The target was a guanylate cyclase, an enzyme that makes cyclic GMP, from nematodes of the Strongyloidea. The site on it combined β-strands with neighbouring helices and loops, offering a mix of backbone groups, hydrophobic side chains and charges.

Target sequence: MDHVFSTLEQYAANLEEEIEARTKELTEERKKSDILLYRMLPKKVAEKLKLGLSVEPESFDCVTLFFSDVVSFTALASRCTPMQVINILNDLYTLFDAIIYEHDVYKVETIGDGYLCASGVPVRNGNEHAKEVAEMSFELLRDIKEFRIPHLPNERVNIRVGLHTGFDLLC

The starting design was an 82-residue minibinder: AIRELRLSPSRDGFSASLALDNDDDDDDDEELLRAIVDLFDAYSSLVRRFRRNDDDDDDDRRRALRDLADDFDKLYRRIRRA

Here is the predicted structure of the unmutated complex.
Amino acid sequence: MDHVFSTLEQYAANLEEEIEARTKELTEERKKSDILLYRMLPKKVAEKLKLGLSVEPESFDCVTLFFSDVVSFTALASRCTPMQVINILNDLYTLFDAIIYEHDVYKVETIGDGYLCASGVPVRNGNEHAKEVAEMSFELLRDIKEFRIPHLPNERVNIRVGLHTGFDLLC
Amino acid sequence: AIRELRLSPSRDGFSASLALDNDDDDDDDEELLRAIVDLFDAYSSLVRRFRRNDDDDDDDRRRALRDLADDFDKLYRRIRRA
């Protein structure tokens, strides 16, 4: 009688430990998912979701930004006159402008050798923003292969591209 | 030419940084850019699920988030770093 009861107590303790361990695993997986989710949403949207409040549909619309600059531009510019630098940038931006014109992309600004544009602003386009910027970037990658600097015809221009998809700063 | 890819989740979204050059390895750049687009589309689709305010989908949304995080980790491990 005492041996059977002691065995049952040990079996119940082992089951309790197994249940507790599995519950902890599920709870931590849920916490990881929640942490990632709230880190990926705008602060105002995340706060409303934590409170169970309704969120405006427009608060969830994403946009995609594109920005680029010229790799080692300072080194390139040191081998050019100021007018030659201006011409390089004008020719490069003419190439960018032509490609962007064929896509649902809005030119935001140029700053030196930097070029900034966006899709999904000022007019929302649903989920098309990432696709439009990506396809624009594919075409830019192909077309920039043929870009040449008149006074440096063997020099090739390399760019860095930053892409960002997320919530509009106006939210 | 130096190639650099960085993926950064944040409260404002995902960021990817890519150094593009005009040499002959375009196929690898296209595959990487397409994988980034797939992550952006998955992110945008996940965000739109929260727009519906549908409590029955909460487990599906959490599952989709874990899948997105896994895809993000797979892409990150695939990519060479400068």

All structures and binding effects described here were computed, not measured. Each design added mutations to the baseline, the best binder up to that point, and was compared with it. Mutated positions always belong to the binder.

The first design changed L to I at position 18, in a strand, and D to S at position 41, in the first helix. The modelled interface stayed about the same. Neither this binder nor the starting one could be placed reliably on the target, so there were no contacts to compare, and the start remained the baseline.

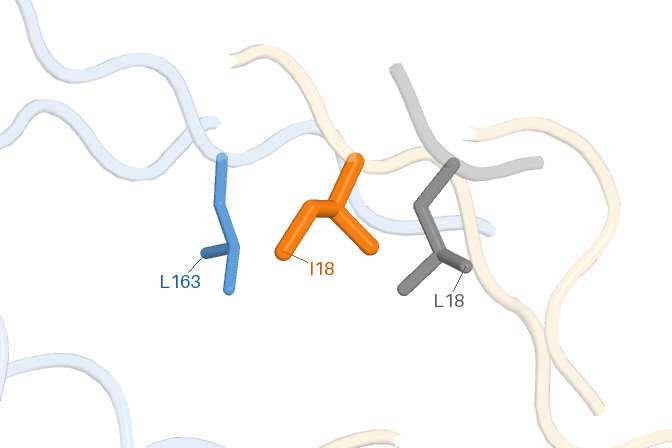
L to I at position 18 near target L163, with the old binder laid onto the new pose, the old side chain in gray, the new one in orange and target residues in blue. Here and below, any dashes link polar atoms that lie close in one sampled model; the discussion ignores those that don't recur across predictions.

With L to Y at position 20, in the same strand, and S to A at position 44, in the first helix, the modelled interface improved. The binder now had a defined pose. Y20 lay against target L141, I144 and I159 and hydrogen-bonded to the backbone of L141, while its own backbone paired with that of I159. Tyrosine suits such a spot, with a ring to cover hydrophobic side chains and a hydroxyl to reach a polar group. A44 only grazed target C62 and H129, making Y20 the likelier contributor, though neither was tested alone. Both were carried forward.

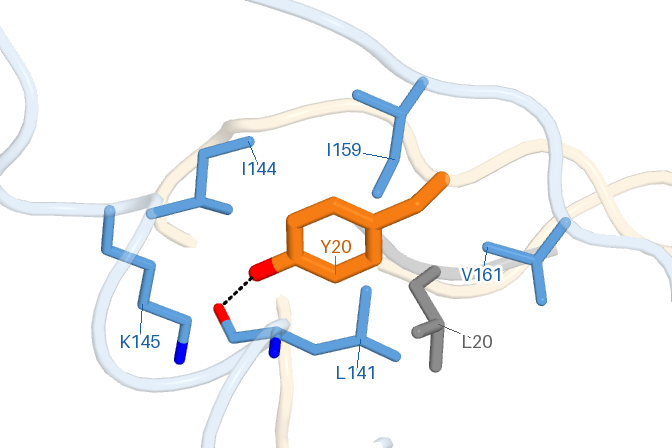
L to Y at position 20, with target L141, I144, K145, I159 and V161.

Next came L to E at position 18 and R to L at position 66, in the second helix. The modelled interface deteriorated sharply, leaving no reliable pose. L18 had rested on target V161 and paired with its backbone, whereas R66 had made no consistent contact. Putting a charge against that hydrophobic surface was the more plausible problem. The baseline was kept.

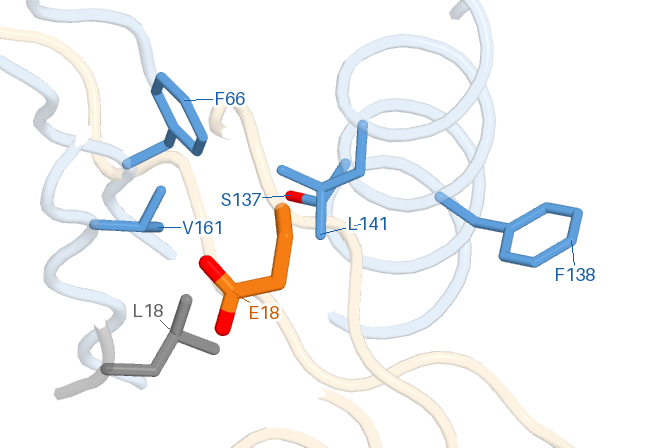
L to E at position 18, laid onto the earlier pose, with target F66, S137, F138, L141 and V161.

Changing S to V at position 17, in the strand, and V to F at position 37, in the first helix, improved the modelled interface greatly. V17, like the serine before it, only brushed target V161 and G162. V37 had contacted target A134, but the larger F37 also reached V133, S137 and L163, apparently filling space between a helix and a strand. The pose shifted too: binder Y43 gained packing and a hydrogen bond with target M40, binder L46 met target L37, and binder I2 left target L141. The contacts pointed to F37 without isolating it, and the pair became the new baseline.

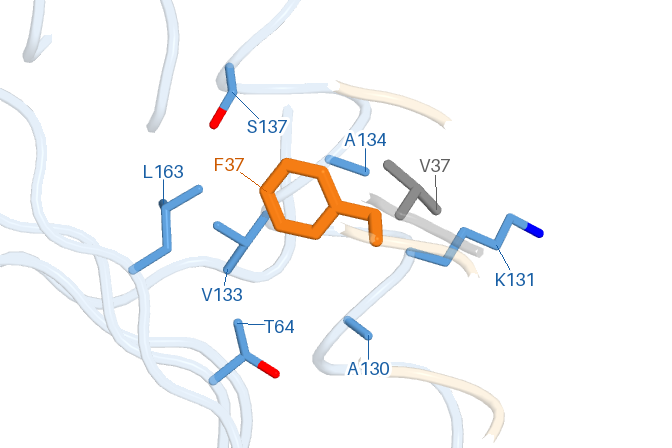
V to F at position 37, with target residues including V133, A134, S137 and L163.

A to L at position 16, in the strand, and N to P at position 22, in the following loop, left the modelled interface essentially unchanged. Position 16 kept its backbone hydrogen bond to target L163. N22 had hydrogen-bonded with target I144, R156, V157 and N158, while proline, which has neither a polar side chain nor a backbone NH, simply leaned on target K145 and R156 in a different pose. The contacts did not explain why those losses cost so little. Neither mutation was kept.

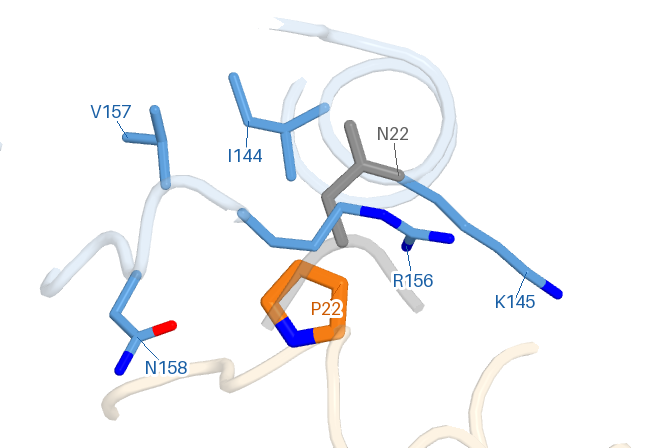
N to P at position 22, with the old binder laid onto the new pose beside target I144, K145 and R156 to N158.

When L to I at position 18 was paired with F to L at position 50, in the first helix, the modelled interface deteriorated. I18 preserved the backbone bond to target V161 but no longer packed against it. F50 had spanned target L37, L41, L49 and F60, of which the smaller leucine reached only L41 and L49. Contacts elsewhere were both gained and lost. Thinner packing at either position could have been responsible, and the baseline stood.

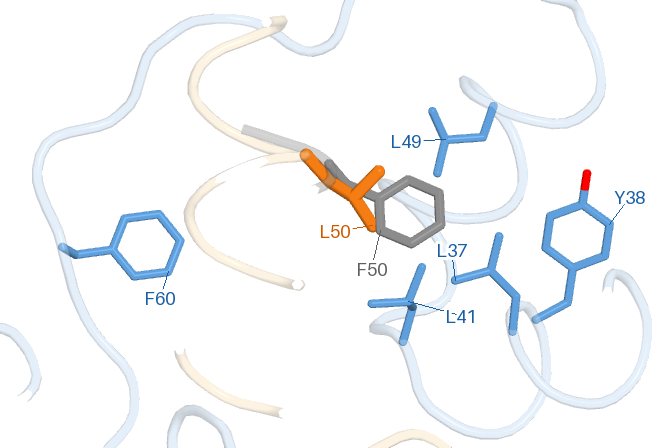
F to L at position 50, with target L37, Y38, L41, L49 and F60.

Another design combined F to L at position 50 with R to T at position 48, in the same helix. The modelled interface held roughly level. R48 had formed a salt bridge with target D61, hydrogen-bonded to N127 and lain against G126 and N127, which T48 merely skimmed. L50 again lost target L37, though it kept F60. New contacts from binder F14, D41 and A44, to target T165, K131 and N127 respectively, may have compensated. The baseline did not change.

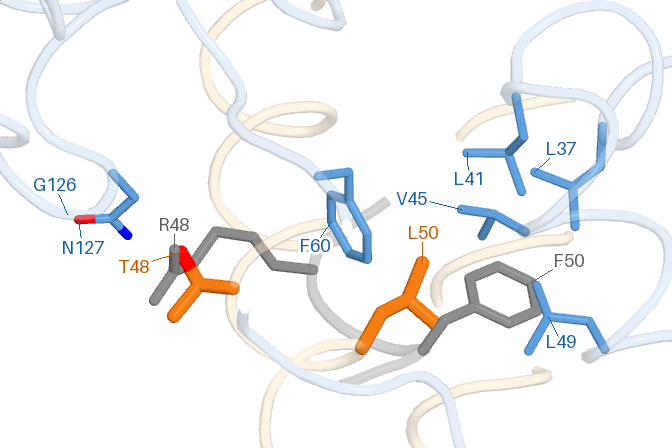
F to L at position 50 and R to T at position 48, with target residues including L37, L41, L49, F60, G126 and N127.

The modelled interface under A to Y at position 19 and A to Y at position 44 deteriorated. In the strand, Y19 settled against target R160, which alanine had hardly reached. In the helix, A44 had sat against target C62, whereas Y44 met F167, and the binder took a different pose. Perhaps the helix lay too close to the target to accommodate a ring at 44, although Y19 could also have contributed. Both were dropped.

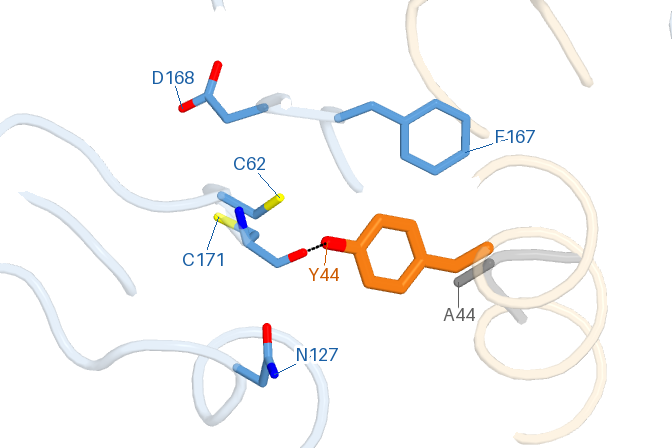
A to Y at position 44, with the old binder laid onto the new pose near target C62, N127, F167, D168 and C171.

After F to H at position 14, in the strand, and R to H at position 51, in the first helix, the modelled interface deteriorated severely, and the binder could no longer be placed with confidence. F14 had paired with the backbone of target T165. R51 had lain along target P57 and F60 and formed a salt bridge with D61. Histidine is more polar than phenylalanine and, unlike arginine, short and mostly neutral, so either mutation could have done the damage. Neither was retained.

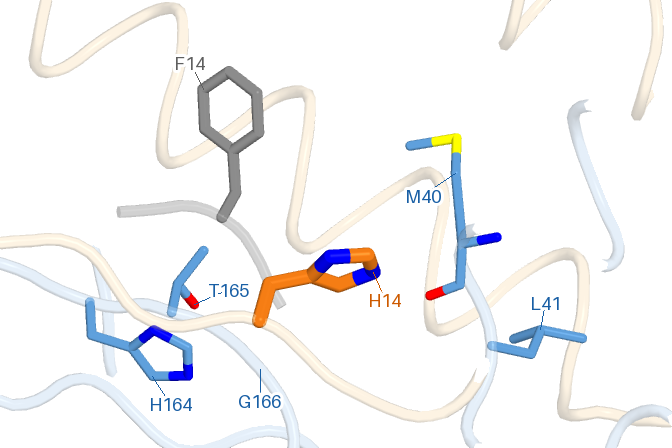
F to H at position 14, laid onto the earlier pose, with target M40, L41, H164, T165 and G166.

F to M at position 14, together with D to E at position 24 in the loop, improved the modelled interface. M14 kept the pairing with target T165 and added a hydrogen bond from its backbone to target H164, possibly because a flexible side chain let the strand settle differently. E24 gave up the salt bridge that D24 had made with target R156. Among other adjustments, binder D21 met target N158, and binder D25 replaced D26 as the partner of target K145. The credit could not be divided, and both mutations entered the baseline.

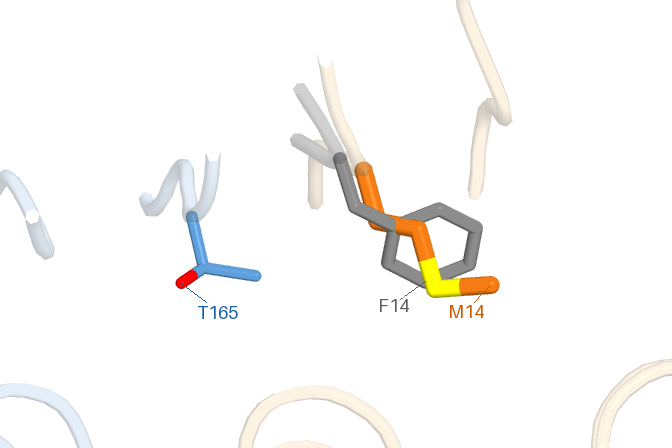
F to M at position 14, beside target T165.

The next design carried L to D at position 18 and R to L at position 48. Its modelled interface deteriorated badly, with no dependable pose. Leucine could not reproduce the polar bonds of R48 to target D61 and N127, but the earlier threonine had shed those at little apparent cost. Suspicion therefore fell on D18, which, like E18, put an acid where leucine had covered target V161. The design was set aside.

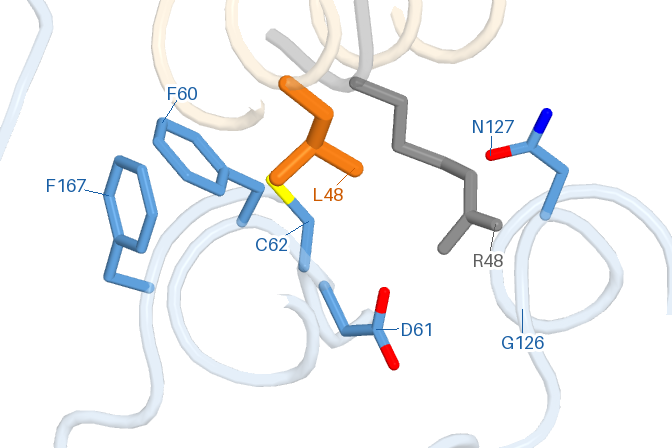
R to L at position 48, laid onto the earlier pose, with target residues including D61, G126 and N127.

R to T at position 48 was then tried alone, and the modelled interface improved. Local contacts did not explain this, since T48 again lost the bonds to target D61 and N127 and made only glancing contact. The benefit may have arisen elsewhere: binder M14 now packed against target M40 and T165, binder Y20 regained its hydrogen bond to target L141, and binder R62 no longer sat near the like-charged target R30. T48 joined the baseline. Its earlier neutral showing suggested that L50 had offset it, although the baseline had been different then.

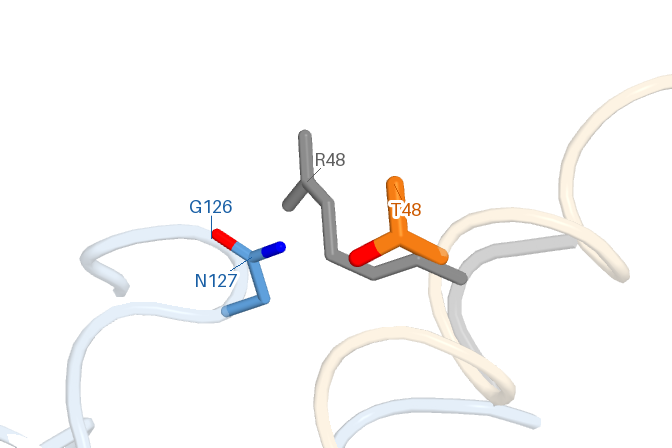
R to T at position 48, with the old binder laid onto the new pose beside target G126 and N127.

Another single mutation, R to M at position 51, made the modelled interface deteriorate. Arginine had contacted target P57 and formed a salt bridge with D61, despite the positive R124 nearby. Neutral methionine went to target V45 and V55 instead. Farther away, binder G13 lost its backbone bond to target M40, binder M14 lost its packing, and binder R11 approached the like-charged target K43. The R51 salt bridge may have helped hold the whole binder in position. Arginine stayed.

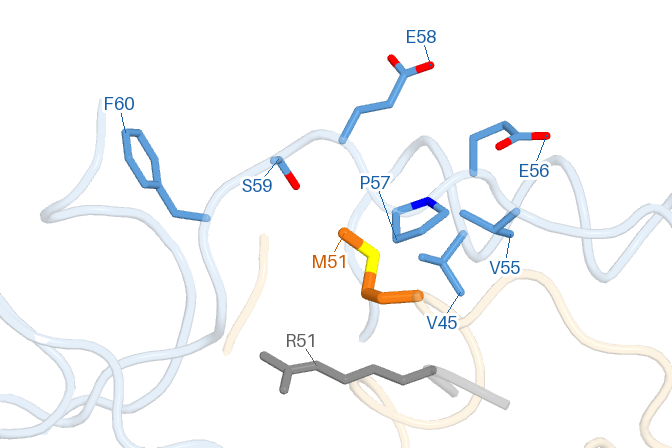
R to M at position 51, with target residues including V45, V55, P57 and F60.

With A to V at position 19, in the strand, and S to T at position 45, in the first helix, the modelled interface deteriorated. V19 gained packing against target R160, but T45 lost the hydrogen bond that serine had made to target N127, perhaps because its extra methyl group turned the hydroxyl away. The hydrogen bonds from binder G13 to target M40 and from binder Y20 to target L141 also disappeared. Either mutation might have caused this, and neither was kept.

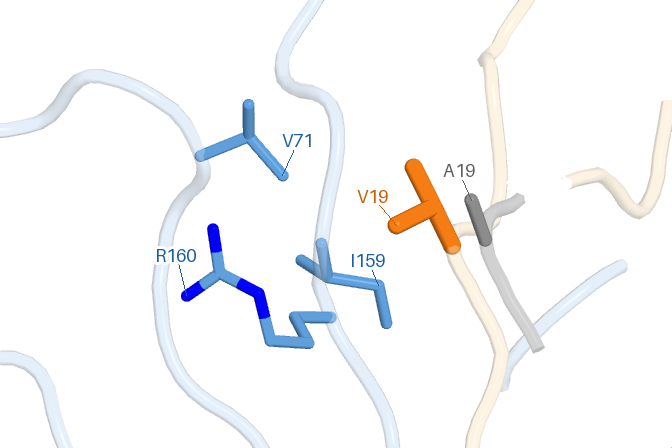
A to V at position 19, with target V71, I159 and R160.

S to T at position 45 was also combined with V to W at position 47, in the same helix. The modelled interface deteriorated. T45 again missed the bond to target N127. V47 had nestled among target F60, C62 and F167, while the bulky W47 contacted L41 and F167 in a shifted pose, and binder G13 and M14 lost their hold on target M40. Crowding by tryptophan was plausible, but could not be separated from the effect of T45. The baseline stood.

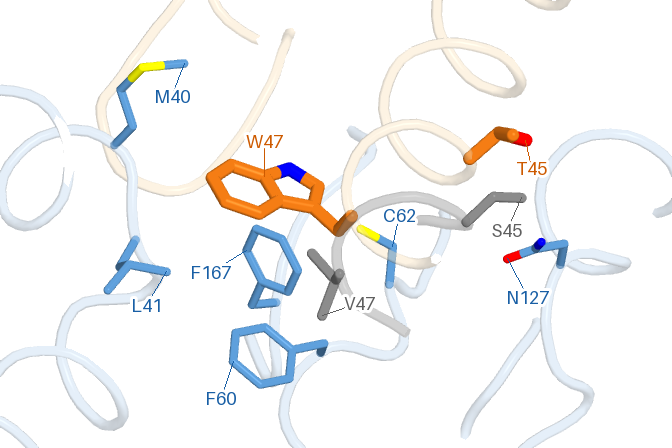
V to W at position 47 and S to T at position 45, with the old binder laid onto the new pose near target M40, L41, F60, C62, N127 and F167.

The best design overall was thus the baseline carrying M14, V17, Y20, E24, F37, A44 and T48. Its modelled interface was confidently predicted and greatly improved over the start.

Final sequence: AIRELRLSPSRDGMSAVLAYDNDEDDDDDEELLRAIFDLFDAYASLVTRFRRNDDDDDDDRRRALRDLADDFDKLYRRIRRA

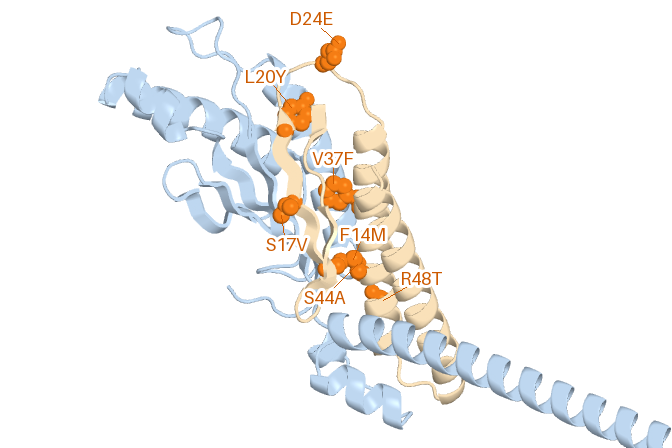
The final complex, with the target in pale blue, the binder in pale orange and the side chains that differ from the start as orange spheres.

For this target, the predictions favored a binder strand whose backbone at positions 14, 16, 18 and 20 paired with target T165, L163, V161 and I159. Along it they preferred a flexible hydrophobic methionine at 14, leucine at 18 over target V161, and tyrosine at 20 to both pack and hydrogen-bond at target L141.

In the adjoining helix, they favored an aromatic ring at 37 between target A134 and L163, and another at 50 against target L49 and F60. Between those, compact side chains did best: alanine at 44, serine at 45 to bond with target N127, valine at 47 and threonine at 48. Arginine was preferred at 51, opposite target D61, even though a salt bridge to that same residue from 48 was dispensable.

The predictions argued most consistently against an acid at 18. They also disfavored methionine at 51 and designs with histidines at 14 and 51, large rings at 44 or 47, or threonine at 45. Only the threonine at 48 and the methionine at 51 were tested singly, so the other preferences remain inferences from paired mutations.